# Antibody variants against a Streptomyces AraC family transcriptional regulator

Target sequence: MTTPALNLGAATTAQLAGQAWDAIRVPRSIGLLTLNILGARSGAVIEDGLALYWLVPIGTATGWDITGTTVLSAGARVSVPPARRMAGPGPFWRVCPGDTWLTDADTLRAAVEDAYQPEAAR

Starting Fv, with VH and VL each numbered sequentially: VH: QVQLVQSGAEVKKPGASVKVSCKASGYTFTRYDMHWVRQAPGQGLEWMGYIHPGNGLTKYNEKFRGKATMTSDTSASTAYMELSSLRSDDTAVYYCARDLDTSTDFEYWGQGTTVTVSS VL: DIVMTQSPSTLSASVGDRVTITCKASQDILFYLAWYQQKPGKAPKLLISDADTLLSGVPSRFSGSGSGTEFTLTISSLQPDDFATYFCQQGYSAPLTFGQGTKLEIK

Co-folded model of the target and the binder:
């Protein structure tokens, strides 16, 4: 499966969430812990140096309520870097999109909640 | 209502250090990054970096690496920034600021702490 | 670092005027542009995020536009409360950087 709603051209572009995917914005320090917890369960992740953005199934906004994070859905713009851009400056893929590039919303929620726990083993 | 209250003005001599505090209320302190921004007299704003109080992780503007040290005390809901080896060009107002939920833009600011370095 | 350049540095205007302040980025920053208002002795106040999104409680006479490398802040009918210094800020890449400011003075 490819990412037909994800335009992976030569330059970083603003693309609208809420049409084929939503995004979850997580503060970078929490996002790095979250990624570590998820491991291979993580789909594609964009980083802009200050936050991590998980691409998730459309409709994730309905049930998402984790303080400190934000759902980017209909009307929101997300910066999508070129394929294989894995370093700054500007937005880059912390985890490149592959065949399965969306992250399961319930799996992501659990990992983000774990990353926020005080004294979590890290 | 989010409120950020900073410590009072400081006058220091060159070579000294100073620690500015920023007490947060009205939100979950450990869930949001706390940023520091400085403004020298008659000048624009310079982003210094942030700390995430929930885990203590920091990111510094390289210009201030080694000059600024950012810490926090979660039991007091207070962020700190220490400036070392003060020079006269460290004279500025120092702000703490919390970003928006949706972007790295600063909706909430402390009142500022004036640090004056003079011989 | 991304350099943000504002013009003009100082702007004199009268109540009721339409004013425009420009901010240019040294590279493409897409829509990652914020505008702040600052009055003497006060912290900056965020007016606009994401180039064109007005924050709650900000009067509708303020508007933002632009993308890529050139952005504008417009005040459609200047009010006495609007005399202040205005800063743009890019949020595209760390380190976050601000324009040098535009001082809006009463004529």
């Amino acid at each position: 499966m490819t990412t037909p709603a994800l335009n992976l051209g030569a330059a970083t572009t603003a693309q609208l969430a809420g049409q084929a995917w939503d995004a979850i914005r997580v503060p970078r320090s929490i996002g790095l812990l979250t990624l570590n917890i998820l491991g291979a369960r993580s789909g594609a992740v964009i980083e802009d140096g200050l936050a991590l953005y998980w691409l998730v199934p459309i409709g994730t906004a309905t049930g998402w309520d984790i303080t400190g994070t934000t759902v980017l859905s209909a009307g929101a713009r997300v910066s999508v870097p070129p394929a294989r851009r894995m370093a700054g400056p500007g937005p880059f893929w912390r985890v490149c999109p592959g065949d399965t590039w969306l992250t399961d919303a319930d799996t992501l929620r659990a990992a983000v909640e774990d990353a926020y726990q005080p004294e979590a083993a890290r | 209502q989010v409120q950020l209250v900073q410590s009072g003005a400081e006058v220091k001599k060159p070579g000294a250090s100073v620690k500015v505090s920023c007490k947060a209320s009205g939100y979950t302190f450990t869930r949001y990054d706390m940023h520091w921004v400085r403004q020298a007299p008659g000048q624009g704003l310079e982003w210094m970096g942030y700390i995430h109080p929930g885990n203590g992780l920091t990111k510094y503007n390289e210009k201030f690496r080694g000059k600024a040290t950012m810490t926090s005390d979660t039991s007091a809901s207070t962020a700190y920034m220490e400036l070392s080896s003060l020079r006269s060009d460290d004279t500025a107002v120092y702000y703490c600021a919390r970003d928006l939920d949706t972007s790295t833009d600063f909706e909430y600011w402390g009142q500022g702490t004036t640090v004056t370095v003079s011989s | 670092d991304i350099v943000m350049t504002q013009s003009p540095s100082t702007l004199s205007a009268s109540v009721g005027d339409r004013v425009t302040i420009t901010c240019k980025a040294s590279q493409d920053i897409l829509f990652y542009l914020a505008w702040y208002q600052q009055k003497p002795g006060k912290a900056p106040k965020l007016l606009i995020s994401d180039a064109d999104t007005l924050l709650s409680g900000v009067p509708s006479r303020f508007s933002g536009s632009g993308s890529g490398t050139e952005f504008t802040l417009t005040i459609s009918s200047l009010q006495p409360d609007d005399f202040a210094t205005y800063f743009c800020q890019q949020g595209y890449s760390a380190p976050l950087t601000f324009g040098q400011g535009t001082k809006l003075e009463i004529k």

Every structure and binding outcome here was predicted, and none was measured.

## CDR-H2 and the light-chain loops

With VH H52Q and VL S93D included, the binder was predicted to fall far short of the starting design. VH His52 had hydrogen-bonded to target Ser29 and rested against Ile30 on the same helix, while VL Ser93 had bonded to the backbone of target Gly90. The variant could not be placed reliably, so its contacts offered no explanation.

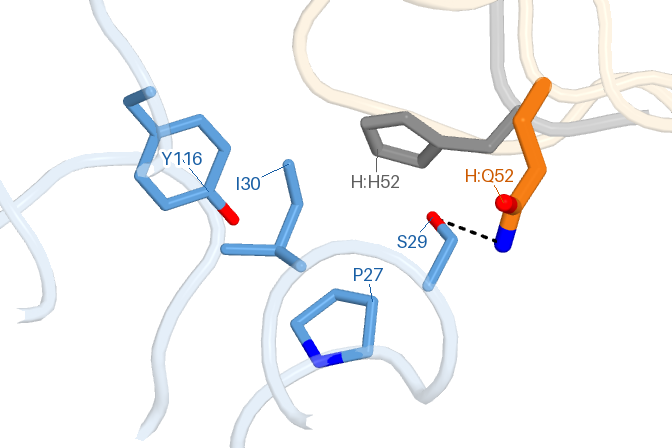
VH H52Q, with the old side chain in gray, the new one in orange, and target Pro27, Ser29, Ile30 and Tyr116 in blue. In every panel, a dashed line is a polar contact in that particular model; the text goes by what most predictions agree on, which may be fewer bonds.

Engineered into the starting design, VH H52F and VH S103D loosened predicted binding. VH Phe52 still lay against target Ser29 and Ile30, but its nonpolar ring could not supply histidine's hydrogen bond. VH Asp103 gained a salt bridge with target Arg25, which was not enough to make the pair favorable.

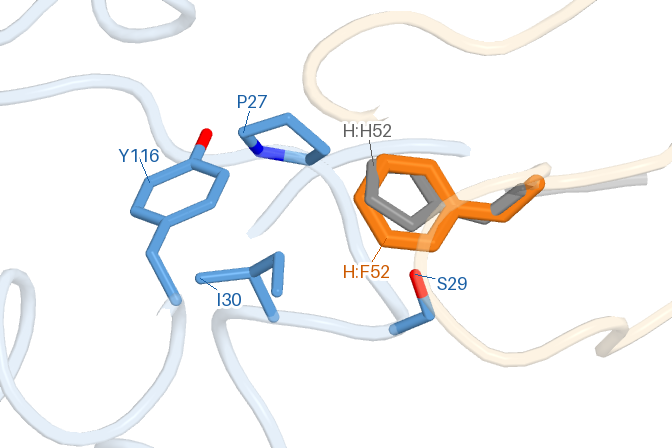
VH H52F beside target Pro27, Ser29, Ile30 and Tyr116.

The computed verdict on VL F31G was strongly detrimental. VL Phe31 had leaned on target Ala14 and Arg77, whereas glycine held no lasting contact, and the binder adopted a different pose. Losing the ring, perhaps together with glycine's added flexibility, probably removed a support for CDR-L1.

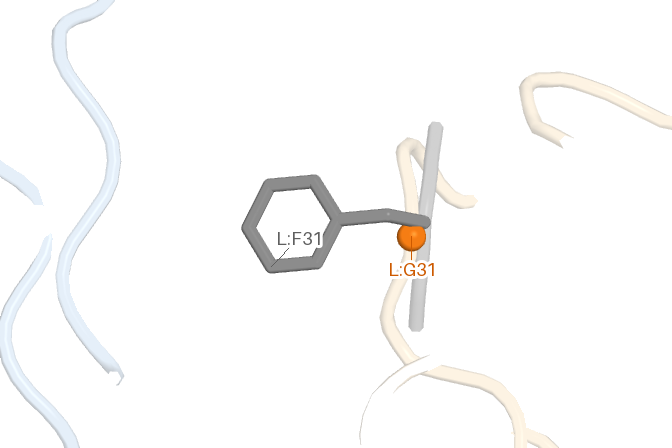
VL F31G, with the old binder laid onto the new pose and no target residue close enough to draw.

## CDR-H3 and the surrounding loops

VH T102E, VL T53M and VL S93R yielded a binder expected to grip the target far less firmly than the starting design. VH Thr102 had rested on target Thr70, VL Thr53 had grazed target Arg77, and VL Ser93 had bonded to target Gly90. These small side chains all became longer, but without a dependable pose the cause stayed unclear.

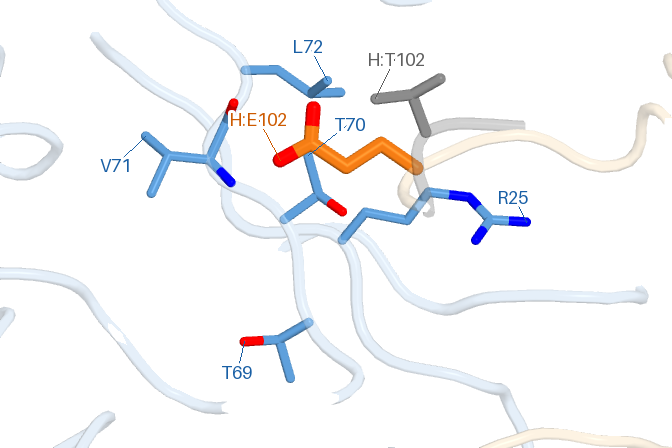
VH T102E laid onto the earlier pose, near target Arg25, Thr70 and Leu72.

For the variant carrying VH T28F, Y50W and T102L, predicted affinity declined sharply. VH Phe28 settled against target Thr67, and VH Leu102 kept the contact with target Thr70. VH Tyr50 had touched target Leu50, but the bulkier tryptophan met target Ser29 instead. That shift may have been costly, though the contacts hardly explained so large a drop.

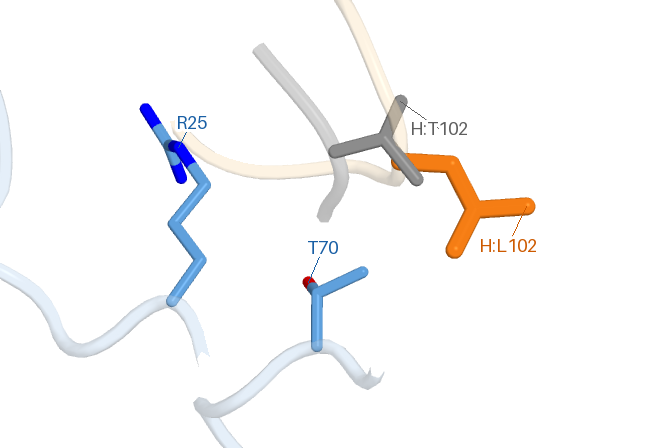
VH T102L with target Arg25 and Thr70.

In terms of predicted binding, VH H52V with VL S93Y made the binder inferior to the starting design. VH Val52 still touched target Ser29 but lost the hydrogen bond and the contact with target Ile30. VL Tyr93 lay against target Pro89 instead of bonding to target Gly90. Either lost hydrogen bond could have contributed.

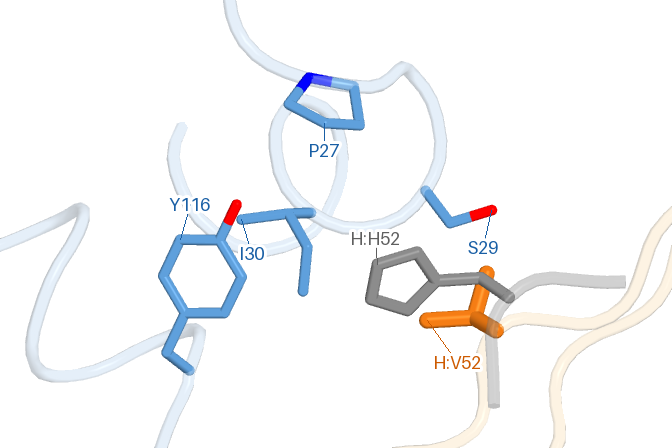
VH H52V beside target Pro27, Ser29, Ile30 and Tyr116.

With VH D99L and VL L30I included, the binder was predicted to outbind the starting design. VH Asp99 had made no stable target contact, and leucine only brushed target Arg25 and Leu50. VL Ile30 kept target Thr12 but let go of target Ser79. Elsewhere, the VH Ser103 backbone bonded to target Arg25, VH Tyr32 bonded to the backbone of target Gly68, and VL Tyr32 met target Asp48.

Removing a charge with no target partner may have helped CDR-H3 settle, although neither mutation was tested alone. Both were carried forward as the working design.

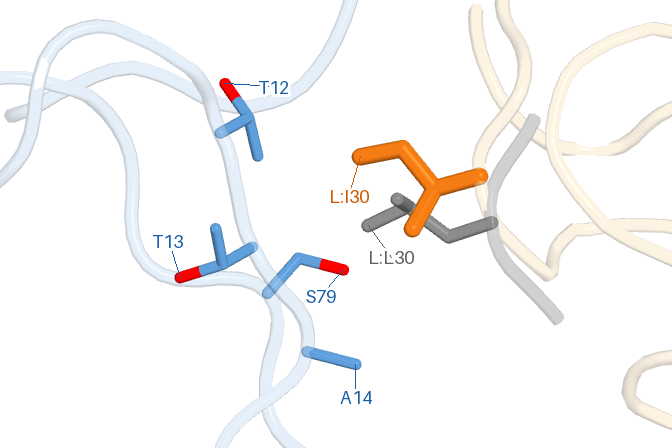
VL L30I with target Thr12, Thr13, Ala14 and Ser79.

## CDR-H1 and CDR-L3

Engineered into the working design, VH R31Y, H52I and S103Q greatly loosened predicted binding. VH Arg31 had hydrogen-bonded to the backbone of target Thr67 and lain against target Tyr116. VH His52 had bonded to target Ser29, and the VH Ser103 backbone to target Arg25. With every heavy-chain CDR altered and no trustworthy pose, the loss could not be assigned.

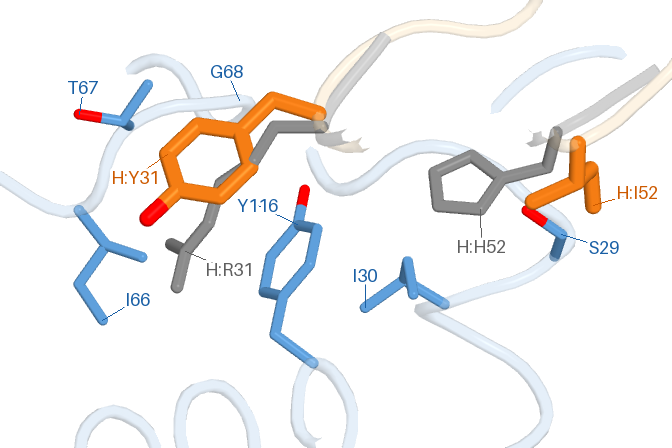
VH R31Y and H52I laid onto the earlier pose, near target Ser29, Ile30, Thr67 and Tyr116.

For VH H52K with VL Q27E and Y92L, the computed verdict was strongly detrimental. VL Tyr92 had covered the target's Pro89, Gly90 and Pro91, the sort of surface that suits a flat aromatic ring. In the variant's altered pose, VL Leu92 met target Thr12 instead. VH Lys52 lost histidine's hold on the target helix, and VL Glu27 found no steady partner.

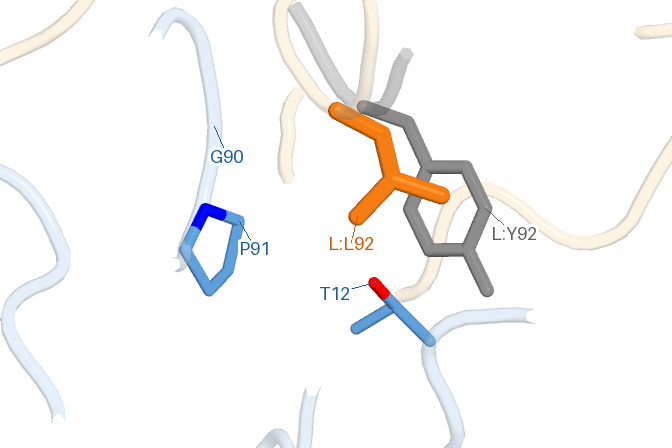
VL Y92L with target Thr12, Gly90 and Pro91, the old binder laid onto the new pose.

VH R31S and M34I yielded a binder expected to grip less firmly than the working design. VH Ser31 still touched target Thr67 and bonded through its own backbone to target Tyr116, but arginine's hydrogen bond to the former and packing against the latter were gone. Shorter reach was a plausible cause. VH position 34 held no lasting target contact either way, though an effect inside the antibody remained possible.

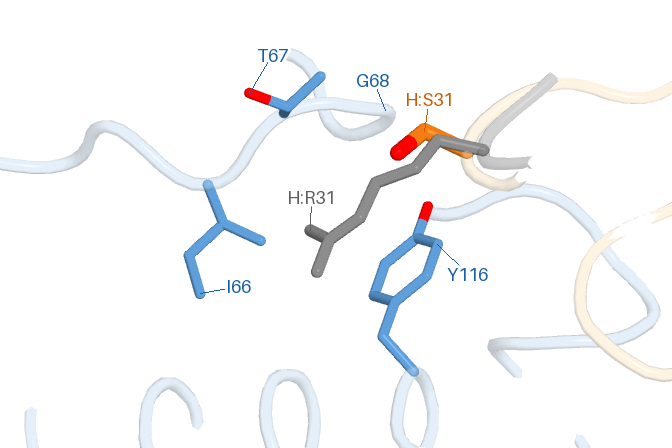
VH R31S with target Ile66, Thr67, Gly68 and Tyr116.

For the variant combining VH D101H with VL F31T and Y92N, predicted affinity declined steeply. The VH Asp101 backbone had bonded to target Arg25 and Thr70; in the new pose, histidine engaged target Tyr116. VL Thr31 lost the contacts with target Ala14 and Arg77, and VL Asn92 left the target's proline loop for a backbone bond to target Arg25. Removing both aromatic rings may have helped unseat the light chain.

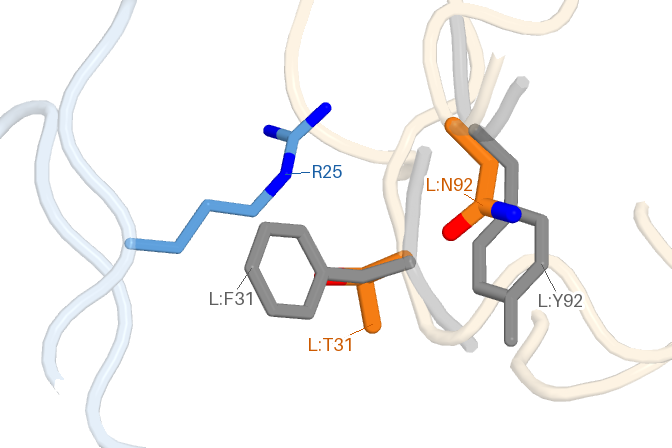
VL Y92N and F31T with target Arg25, the old binder laid onto the new pose.

## Around target Arg25, Asp48 and Leu50

In terms of predicted binding, VH T104D made the binder superior to the working design. VH Thr104 had simply rested on target Leu50. Aspartate kept that contact, added target Gly49, hydrogen-bonded to the target Leu50 backbone and formed a salt bridge with target Arg25.

A short carboxylate apparently suited this spot, where it could reach both a positive charge and a loop backbone. The gain came despite losses elsewhere, including the VH Ser103 backbone bond to target Arg25. Tested alone, the mutation could take the credit, and it joined the working design.

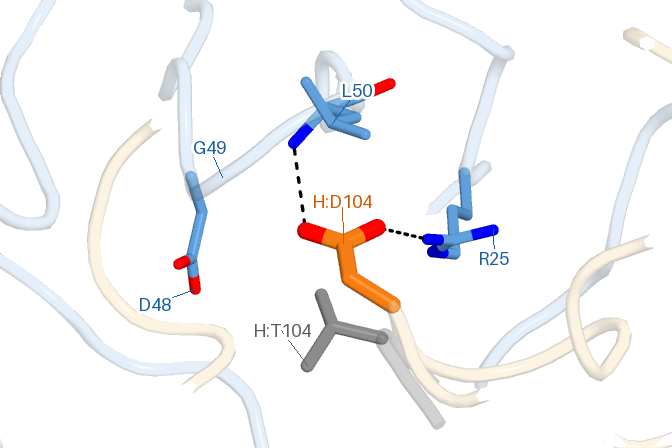
VH T104D with target Arg25, Asp48, Gly49 and Leu50.

With VH R31L, VH L99Y and VL F31L included, the binder was predicted to underperform the working design by a wide margin. VH Arg31 had by then added a salt bridge with target Glu113, which leucine could not reproduce. The pose changed, neither new leucine held the target, and VH position 99 went from skimming target Leu50 to lying against target Ser29.

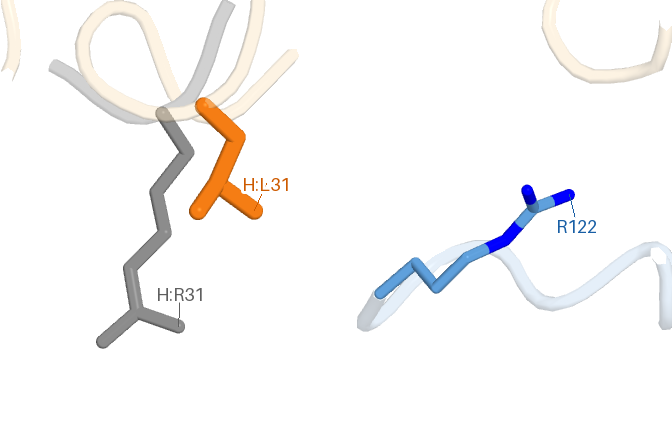
VH R31L with target Arg122, the old binder laid onto the new pose.

Engineered into the working design, VH L57I with VL Y32K and S93D tightened predicted binding. VH Ile57 met target Ser29 and Leu33, where leucine had touched target Ala121. VL Lys32 exchanged tyrosine's hydrogen bonds to target Asp48 and Ser79 for a salt bridge with that aspartate. VL Asp93 pressed against target Pro89 and Gly90 and bonded to the glycine backbone, which serine had by then only grazed.

Charge pairing and closer packing could each have helped, and all three mutations were carried forward. VL S93D had earlier fared very poorly alongside VH H52Q, a reminder that a combined result does not judge each member.

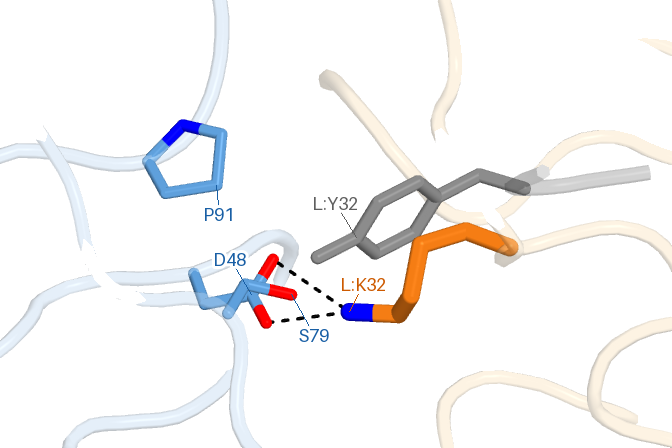
VL Y32K with target Asp48, Ser79 and Pro91.

The computed verdict on VH L99Y with S103W was detrimental. VH Tyr99, like leucine, only skimmed target Arg25, while also brushing target Pro27. VH Trp103 lost serine's backbone bond to target Arg25, which the working design had regained. The VH Asp101 backbone released that arginine too, and VH Asp104 came near the like charge of target Asp48. The large rings may have distorted CDR-H3.

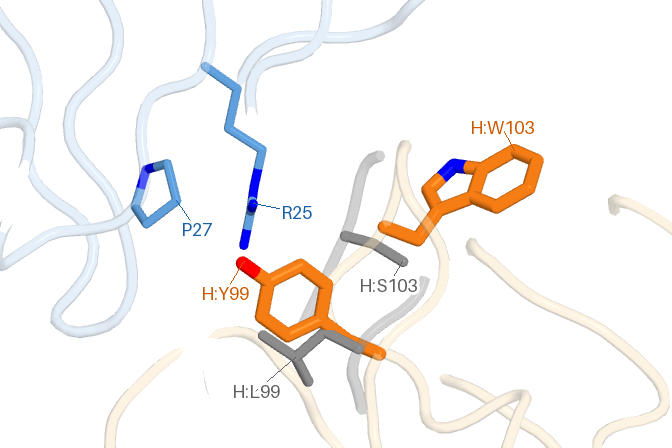
VH L99Y and S103W with target Arg25 and Pro27.

## CDR-H2 and the target helices

VH H52F, VH N55Y and VL I30L yielded a binder expected to grip about as firmly as the working design. VH Asn55 had made only glancing contacts, whereas tyrosine lay against target Ile30, Leu33, Ala115 and Pro118 and bonded to the alanine backbone. VL Leu30 added target Thr13. VH Phe52 reached target Tyr116, but the hydrogen bonds from VH His52 and VH Asp33 to target Ser29 disappeared. Gains and losses may have cancelled, and the working design stayed unchanged.

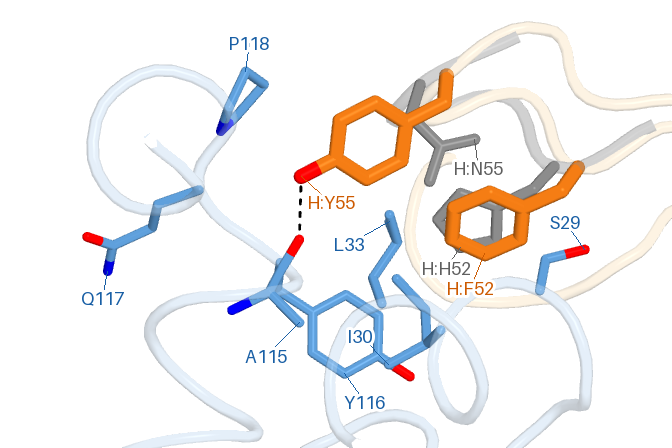
VH N55Y and H52F with target Ser29, Ile30, Leu33, Ala115, Tyr116 and Pro118.

## The whole interface

The best design carried VH L57I, D99L and T104D with VL L30I, Y32K and S93D. It was predicted to bind far better than the start, with a confidently modelled interface.

Its sequence: VH: QVQLVQSGAEVKKPGASVKVSCKASGYTFTRYDMHWVRQAPGQGLEWMGYIHPGNGITKYNEKFRGKATMTSDTSASTAYMELSSLRSDDTAVYYCARLLDTSDDFEYWGQGTTVTVSS VL: DIVMTQSPSTLSASVGDRVTITCKASQDIIFKLAWYQQKPGKAPKLLISDADTLLSGVPSRFSGSGSGTEFTLTISSLQPDDFATYFCQQGYDAPLTFGQGTKLEIK

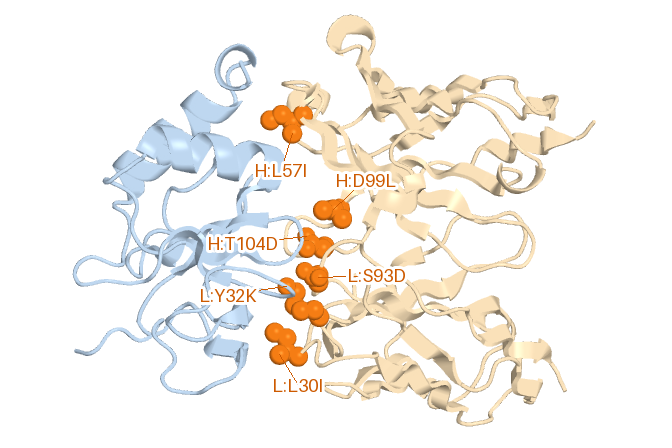
The final complex, with the target in pale blue, the binder in pale orange and side chains that differ from the start as orange spheres.

The predictions favored precisely placed charges. The clearest case was aspartate at VH 104, between target Arg25 and the Leu50 backbone. Lysine at VL 32 facing target Asp48, aspartate at VL 93 by target Gly90 and isoleucine at VH 57 were favored as a group, as were leucine at VH 99 and isoleucine at VL 30.

They also favored keeping phenylalanine at VL 31 against target Ala14 and Arg77. On the weaker evidence of combined mutations, they preferred tyrosine at VL 92 on the target's proline loop, a long, positive arginine at VH 31 near target Thr67 and Glu113, and a hydrogen-bonding histidine at VH 52. Phenylalanine there broke even only alongside VH N55Y and VL I30L. The changes to avoid were stripping the rings from VL 31 and 92, replacing VH Arg31, and putting large aromatics at both VH 99 and 103 beside target Arg25.